Scientist: The target is a sensor histidine kinase from Actinomycetes, possibly a single domain of it: MADLPALARADATPTVEVSLVGSSTRLARPVDTALHRLAQESLTNAVRHARSATRVGIDVRREGDTVWLRVSDDGQTEPGPAPELGFGLRGMAERAQLLGGSLSAGPGPEGGWVVEAVLPVEALG

The starting minibinder is: SSAREAFIESTLEILKELLKEHKGMSDEEAKKEIKDFQKEYEQDVKERKKEGKEVNKYLIFLEHVAEVVLRILFN

Computed backbone of the complex, before any changes:
């Protein structure tokens, strides 16, 4: 039986990268609630790959009257067609549309999984 | 584990620097916010364990990280 001491497990600890761009601002309450729920659901999806991922990215931007959220990881991408959104993210995509925004999710260009959401600072209505 | 503790510590340092950079906090103010953050995280883990739920401490920690990150820009 081969020994497995000191295998390259130094990379077993994932890292978090955070990017914040834009001025501090207050969001309309329904937009704020949706954004926090979107972040939670996105992270749940990313962490399902956490044992194969070495990095999780959280990018948040405010550009004028628009908020952009991106949650990504560098985990393994399934071969074949892009998977569809899970129930949680599908519901949040519908909520984003009702608020005048959008949500998409899929494999990243360099592998891994990416969830992107765009929401207005102010809710419709 | 030691790897999970290292992950938590390095991430808390990132959050501390973000608070100082984006909220203008002093080092002491940022340290207090991080301490409060850790208490909230630990309490959340304890509550979920009491409810008999499967507990993924890594996921719970990241959820709390995301809350802080969003509050920095959208308070």

Every structure and binding effect here is computed, not measured.

What's the predicted effect of the binder mutations A3G/E54K/L73M on binding?

Colleague: Positive, so this mutant becomes the incumbent. Met73 keeps leucine's backbone hydrogen bond to target Thr25 and contact with Val60, while trading target Arg61 for Leu20. Gly3 loses a backbone hydrogen bond to target Thr13, and position 54 has no lasting contact either way. No single mutation can take the credit.

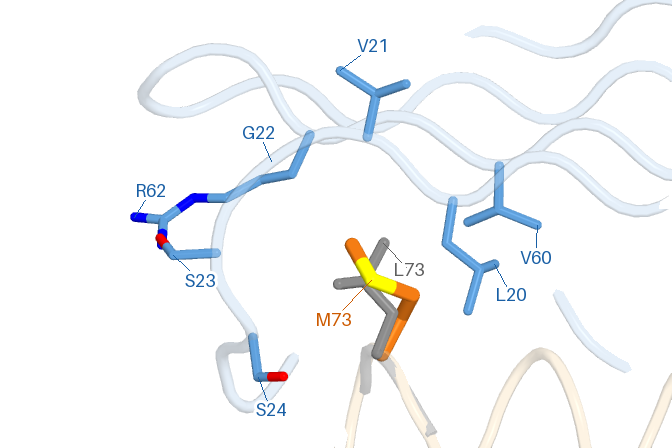
L73M near target Leu20 and Val60, with the old side chain gray, the new one orange and target residues blue. The close-ups each come from a single predicted structure, whose polar contacts are dashed; some don't hold up in repeat predictions, and the text doesn't count them.

Scientist: What happens to binding if we go with L18F/L62I/F74M?

Colleague: It's predicted to get much weaker. Binder Leu18 rests on target Val18, binder Leu62 on target Leu43, and binder Phe74 in a largely hydrophobic pocket. The mutant can't be reliably placed, so its contacts are unknown.

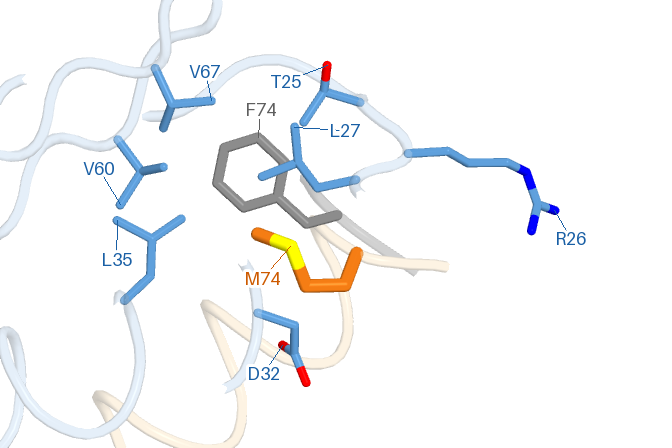
F74M among target Leu27, Leu35, Val60 and Val67.

Scientist: Claim: L70Y/R71E/M73L binds better than the incumbent. Agree or disagree?

Colleague: Disagree; it's predicted to bind far worse, with no dependable pose. Tyrosine may crowd Leu70's place against target Leu35, His36 and Val60. Glutamate may repel target Asp32, the salt-bridge partner of binder Arg71. M73L simply restores the starting residue.

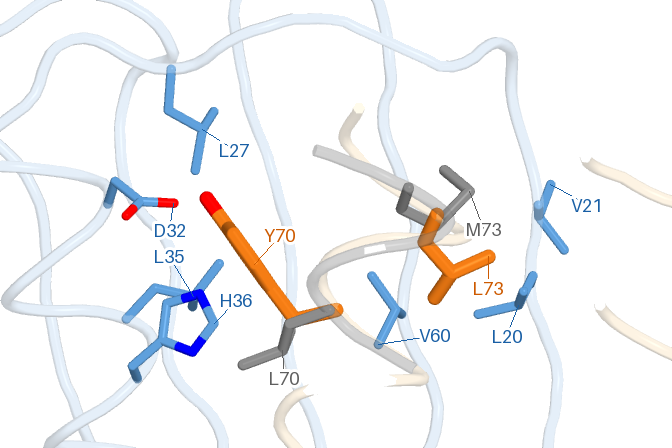
L70Y/M73L laid onto the incumbent's pose, near target Leu20, Leu35, His36 and Val60.

Scientist: Is binding impaired by N56D/F74W?

Colleague: Yes, severely in the prediction, and the pose is uncertain. Binder Asn56 only grazes target Val47, whereas binder Phe74 nestles among target Thr25, Leu27, Leu35, Val60 and Val67. Tryptophan may be too bulky there, though either mutation could contribute.

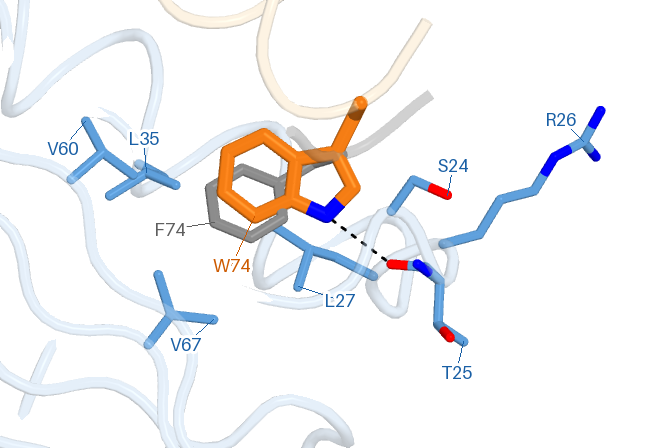
F74W beside target Thr25, Leu27, Leu35 and Val67.

Scientist: Consider I14D/Y58M/L70S. Does it raise, lower, or preserve binding?

Colleague: It sharply lowers predicted binding, leaving no trustworthy placement. Binder Ile14 covers target Val18, and making both it and binder Leu70 polar probably sacrifices hydrophobic packing. Binder Tyr58 has no stable contact in the incumbent.

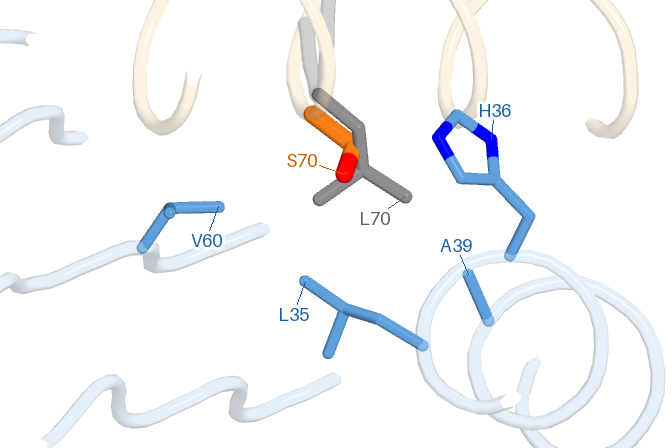
L70S laid onto the incumbent's pose, near target Leu35, His36, Ala39 and Val60.

Scientist: What's the predicted effect of F74L alone?

Colleague: Negative, and strongly so, with no convincing pose. This isolates binder Phe74, at the end of helix 3. Leucine is hydrophobic too, so the pocket seems to need the ring's size and flat shape as well.

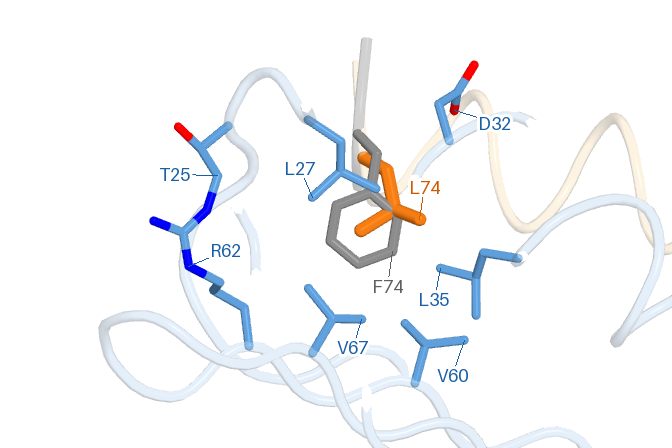
F74L among target Leu27, Leu35, Val60 and Val67.

Scientist: What happens if we go with F74Y?

Colleague: Predicted binding gets far weaker, and the new contacts can't be assigned. Tyrosine keeps the ring but adds a hydroxyl, which may find neither room nor a hydrogen-bond partner among the target's leucines and valines.

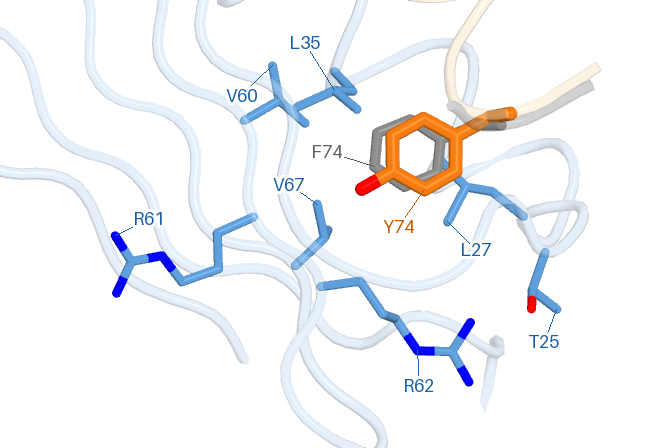
F74Y near target Leu27, Val60, Arg62 and Val67.

Scientist: Claim: R4L/L18F/E67Y beats the incumbent. Agree or disagree?

Colleague: Disagree; modelled binding is far worse, with no settled pose. Binder Glu67 hydrogen-bonds to target His36, which tyrosine may not reproduce, and L18F may crowd target Val18. Binder Arg4 has no firm contact to lose. The blame can't be apportioned.

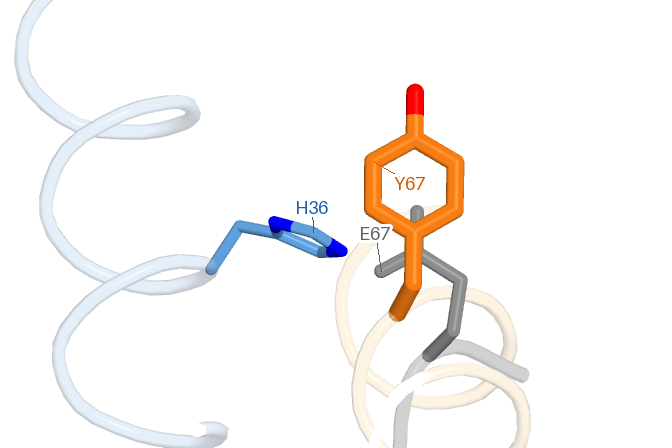
E67Y beside target His36.

Scientist: Is binding impaired by F7M?

Colleague: Not at all; it's predicted to be greatly enhanced, making this the incumbent. In helix 1, Phe7 lies against target Pro14 and Val16, while methionine meets target Thr15 and Val16. Binder Tyr58 now touches target Pro14 and Val47 and hydrogen-bonds to Pro14's backbone. The slimmer, flexible methionine plausibly lets that tyrosine settle in.

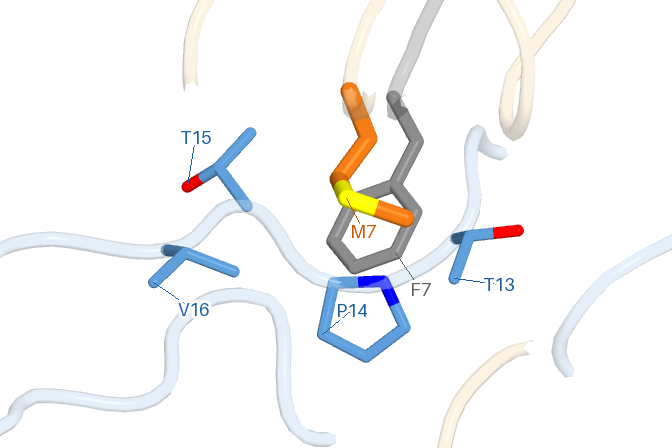
F7M alongside target Thr13, Pro14, Thr15 and Val16.

Scientist: Consider N56D. Does it raise, lower, or preserve binding?

Colleague: It lowers predicted binding. This loop residue loses its light touch on target Val47, and helix 3 contacts shift: binder Leu59 leaves target Leu43 and binder Val69 leaves target Leu20, although binder Ala66 gains target Ala39. The contacts don't show why aspartate causes that shift.

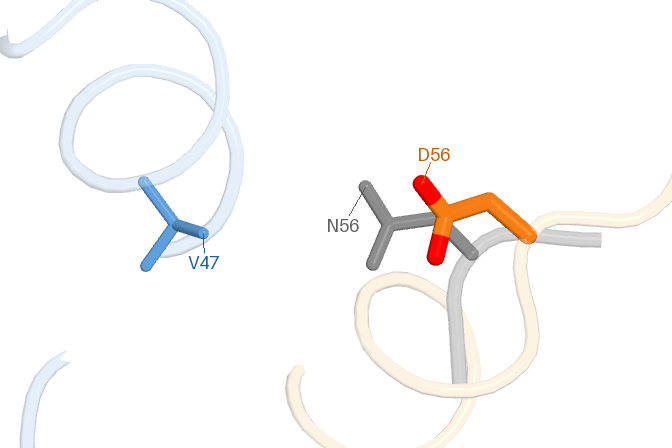
N56D near target Val47.

Scientist: And the predicted effect of N56D/N75Q?

Colleague: Negative. The asparagines brush target Val47 and Thr25 respectively, and neither replacement holds a contact. Despite gains elsewhere, binder Tyr58 loses its hydrogen bond to target Pro14, and binder Leu59 again leaves target Leu43, which may explain the decline.

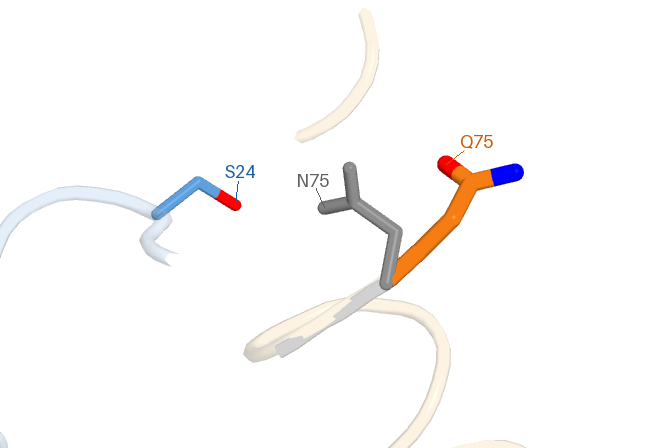
N75Q near target Ser24.

Scientist: What happens to binding with R4M/N56D?

Colleague: It's predicted to improve, and both mutations join the incumbent. Where Arg4 only skims target Thr13, Met4 makes a backbone hydrogen bond to it. Asp56 lightly touches target Arg9 and Val47, and binder Glu67 regains packing against target His36. Since N56D alone hurts, R4M appears responsible, though a backbone bond doesn't explain why methionine suits.

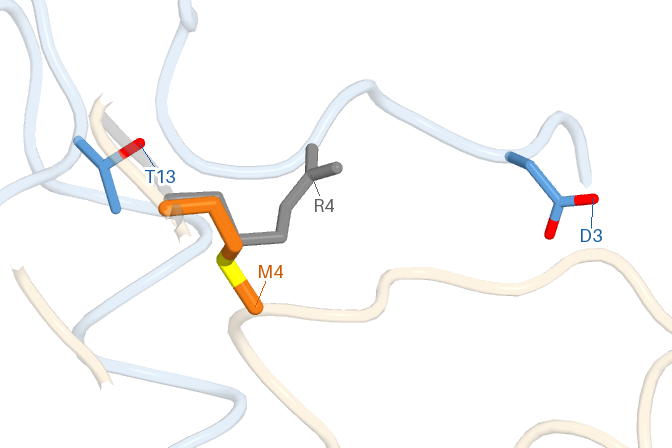
R4M near target Asp3 and Thr13.

Scientist: Claim: L70F/F74Y is a better binder than the incumbent. Agree or disagree?

Colleague: Disagree; it's expected to bind far worse, and its placement is unresolved. Binder Leu70 and Phe74 both press on target Leu35 and Val60, so enlarging them may overfill that space. F74Y is already damaging alone, so L70F can't be judged separately.

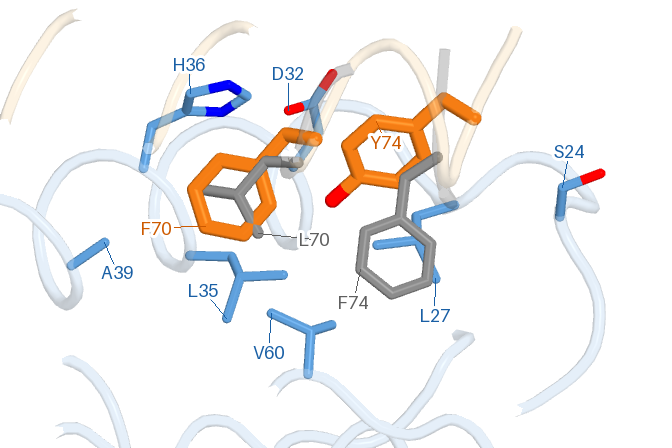
L70F/F74Y among target Leu27, Leu35, His36 and Val60.

Scientist: Is binding impaired by E63M?

Colleague: No, predicted binding is preserved, and the incumbent stays. In helix 3, Glu63 just reaches target Gln40, Leu43 and Thr44. Methionine leans more fully on Gln40, but that contact apparently adds little.

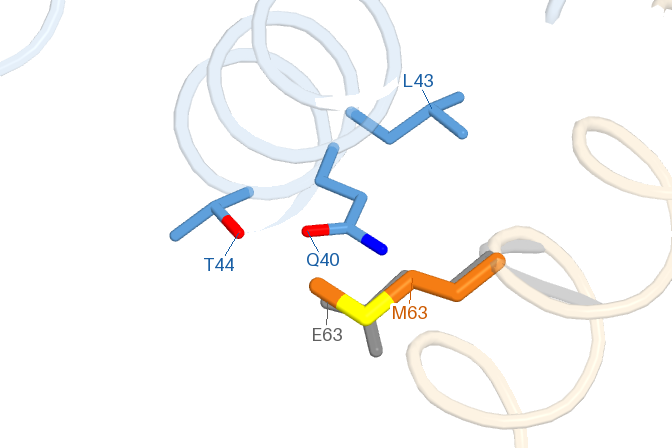
E63M beside target Gln40, Leu43 and Thr44.

Scientist: Consider D56K/L59P/L62E. Does it raise, lower, or preserve binding?

Colleague: It lowers modelled binding greatly. Pro59 keeps target Thr44 and Val47 but loses Leu43, and proline may distort helix 3. Glu62 loses target Val16 and sets a charge against the target's hydrophobic Leu43 and Val47, probably at a cost. Lys56 finds no steady partner, and binder Tyr58 loses its hydrogen bond. Any of these could contribute.

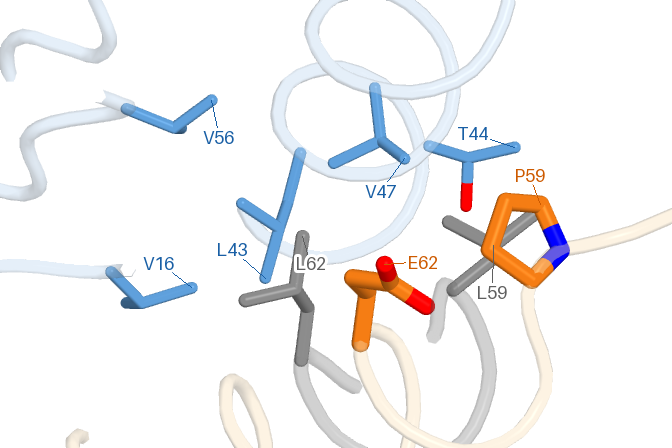
L59P/L62E near target Val16, Leu43, Thr44 and Val47.

Scientist: What's the predicted effect of D56E?

Colleague: Neutral, so Asp56 stays. Aspartate grazes target Arg9 and Val47, while the longer glutamate forms a salt bridge with target Arg48. Such a pairing in a loop may barely repay the cost of shedding water and fixing the side chains.

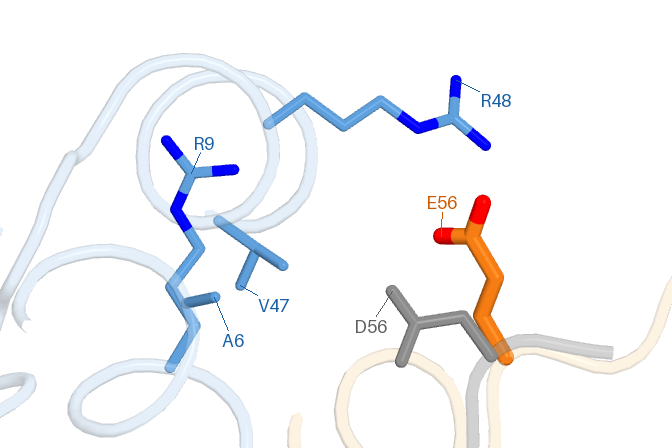
D56E near target Arg9, Val47 and Arg48.

Scientist: Which design is best overall?

Colleague: The one carrying A3G/R4M/F7M/E54K/N56D/L73M, predicted to bind far better than the start: SSGMEAMIESTLEILKELLKEHKGMSDEEAKKEIKDFQKEYEQDVKERKKEGKKVDKYLIFLEHVAEVVLRIMFN

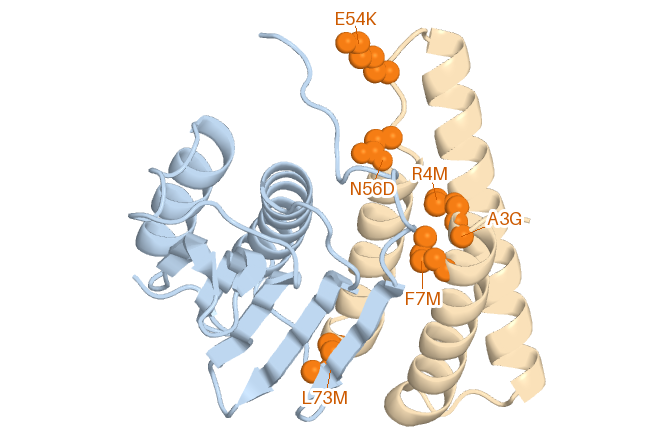
The final complex, with the target pale blue, the binder pale orange and side chains that differ from the start as orange spheres.

Scientist: What does this target want from a binder?

Colleague: The predictions favor a closely fitted, mostly hydrophobic face spread over two helices. In helix 1, binder Met7, Thr11, Ile14, Leu18 and His22 follow the target strand bearing Val16, Val18 and Leu20. Methionine is strongly preferred over phenylalanine at binder position 7, perhaps because it lets binder Tyr58 engage target Pro14. Binder Met4 helps, at least alongside Asp56.

In helix 3, they favor keeping binder Leu59 and Leu62 against target Leu43, binder Glu67 hydrogen-bonded to target His36, and binder Leu70, Met73 and Phe74 around target Val60. Phe74 is the clearest requirement, since leucine or tyrosine alone is enough to cause a large predicted loss.

They also argue against polar or bulkier replacements in these hydrophobic patches, and against proline in helix 3, though that evidence comes mostly from combined mutations. Extra contacts from methionine at binder position 63 or glutamate at 56 bring no predicted gain.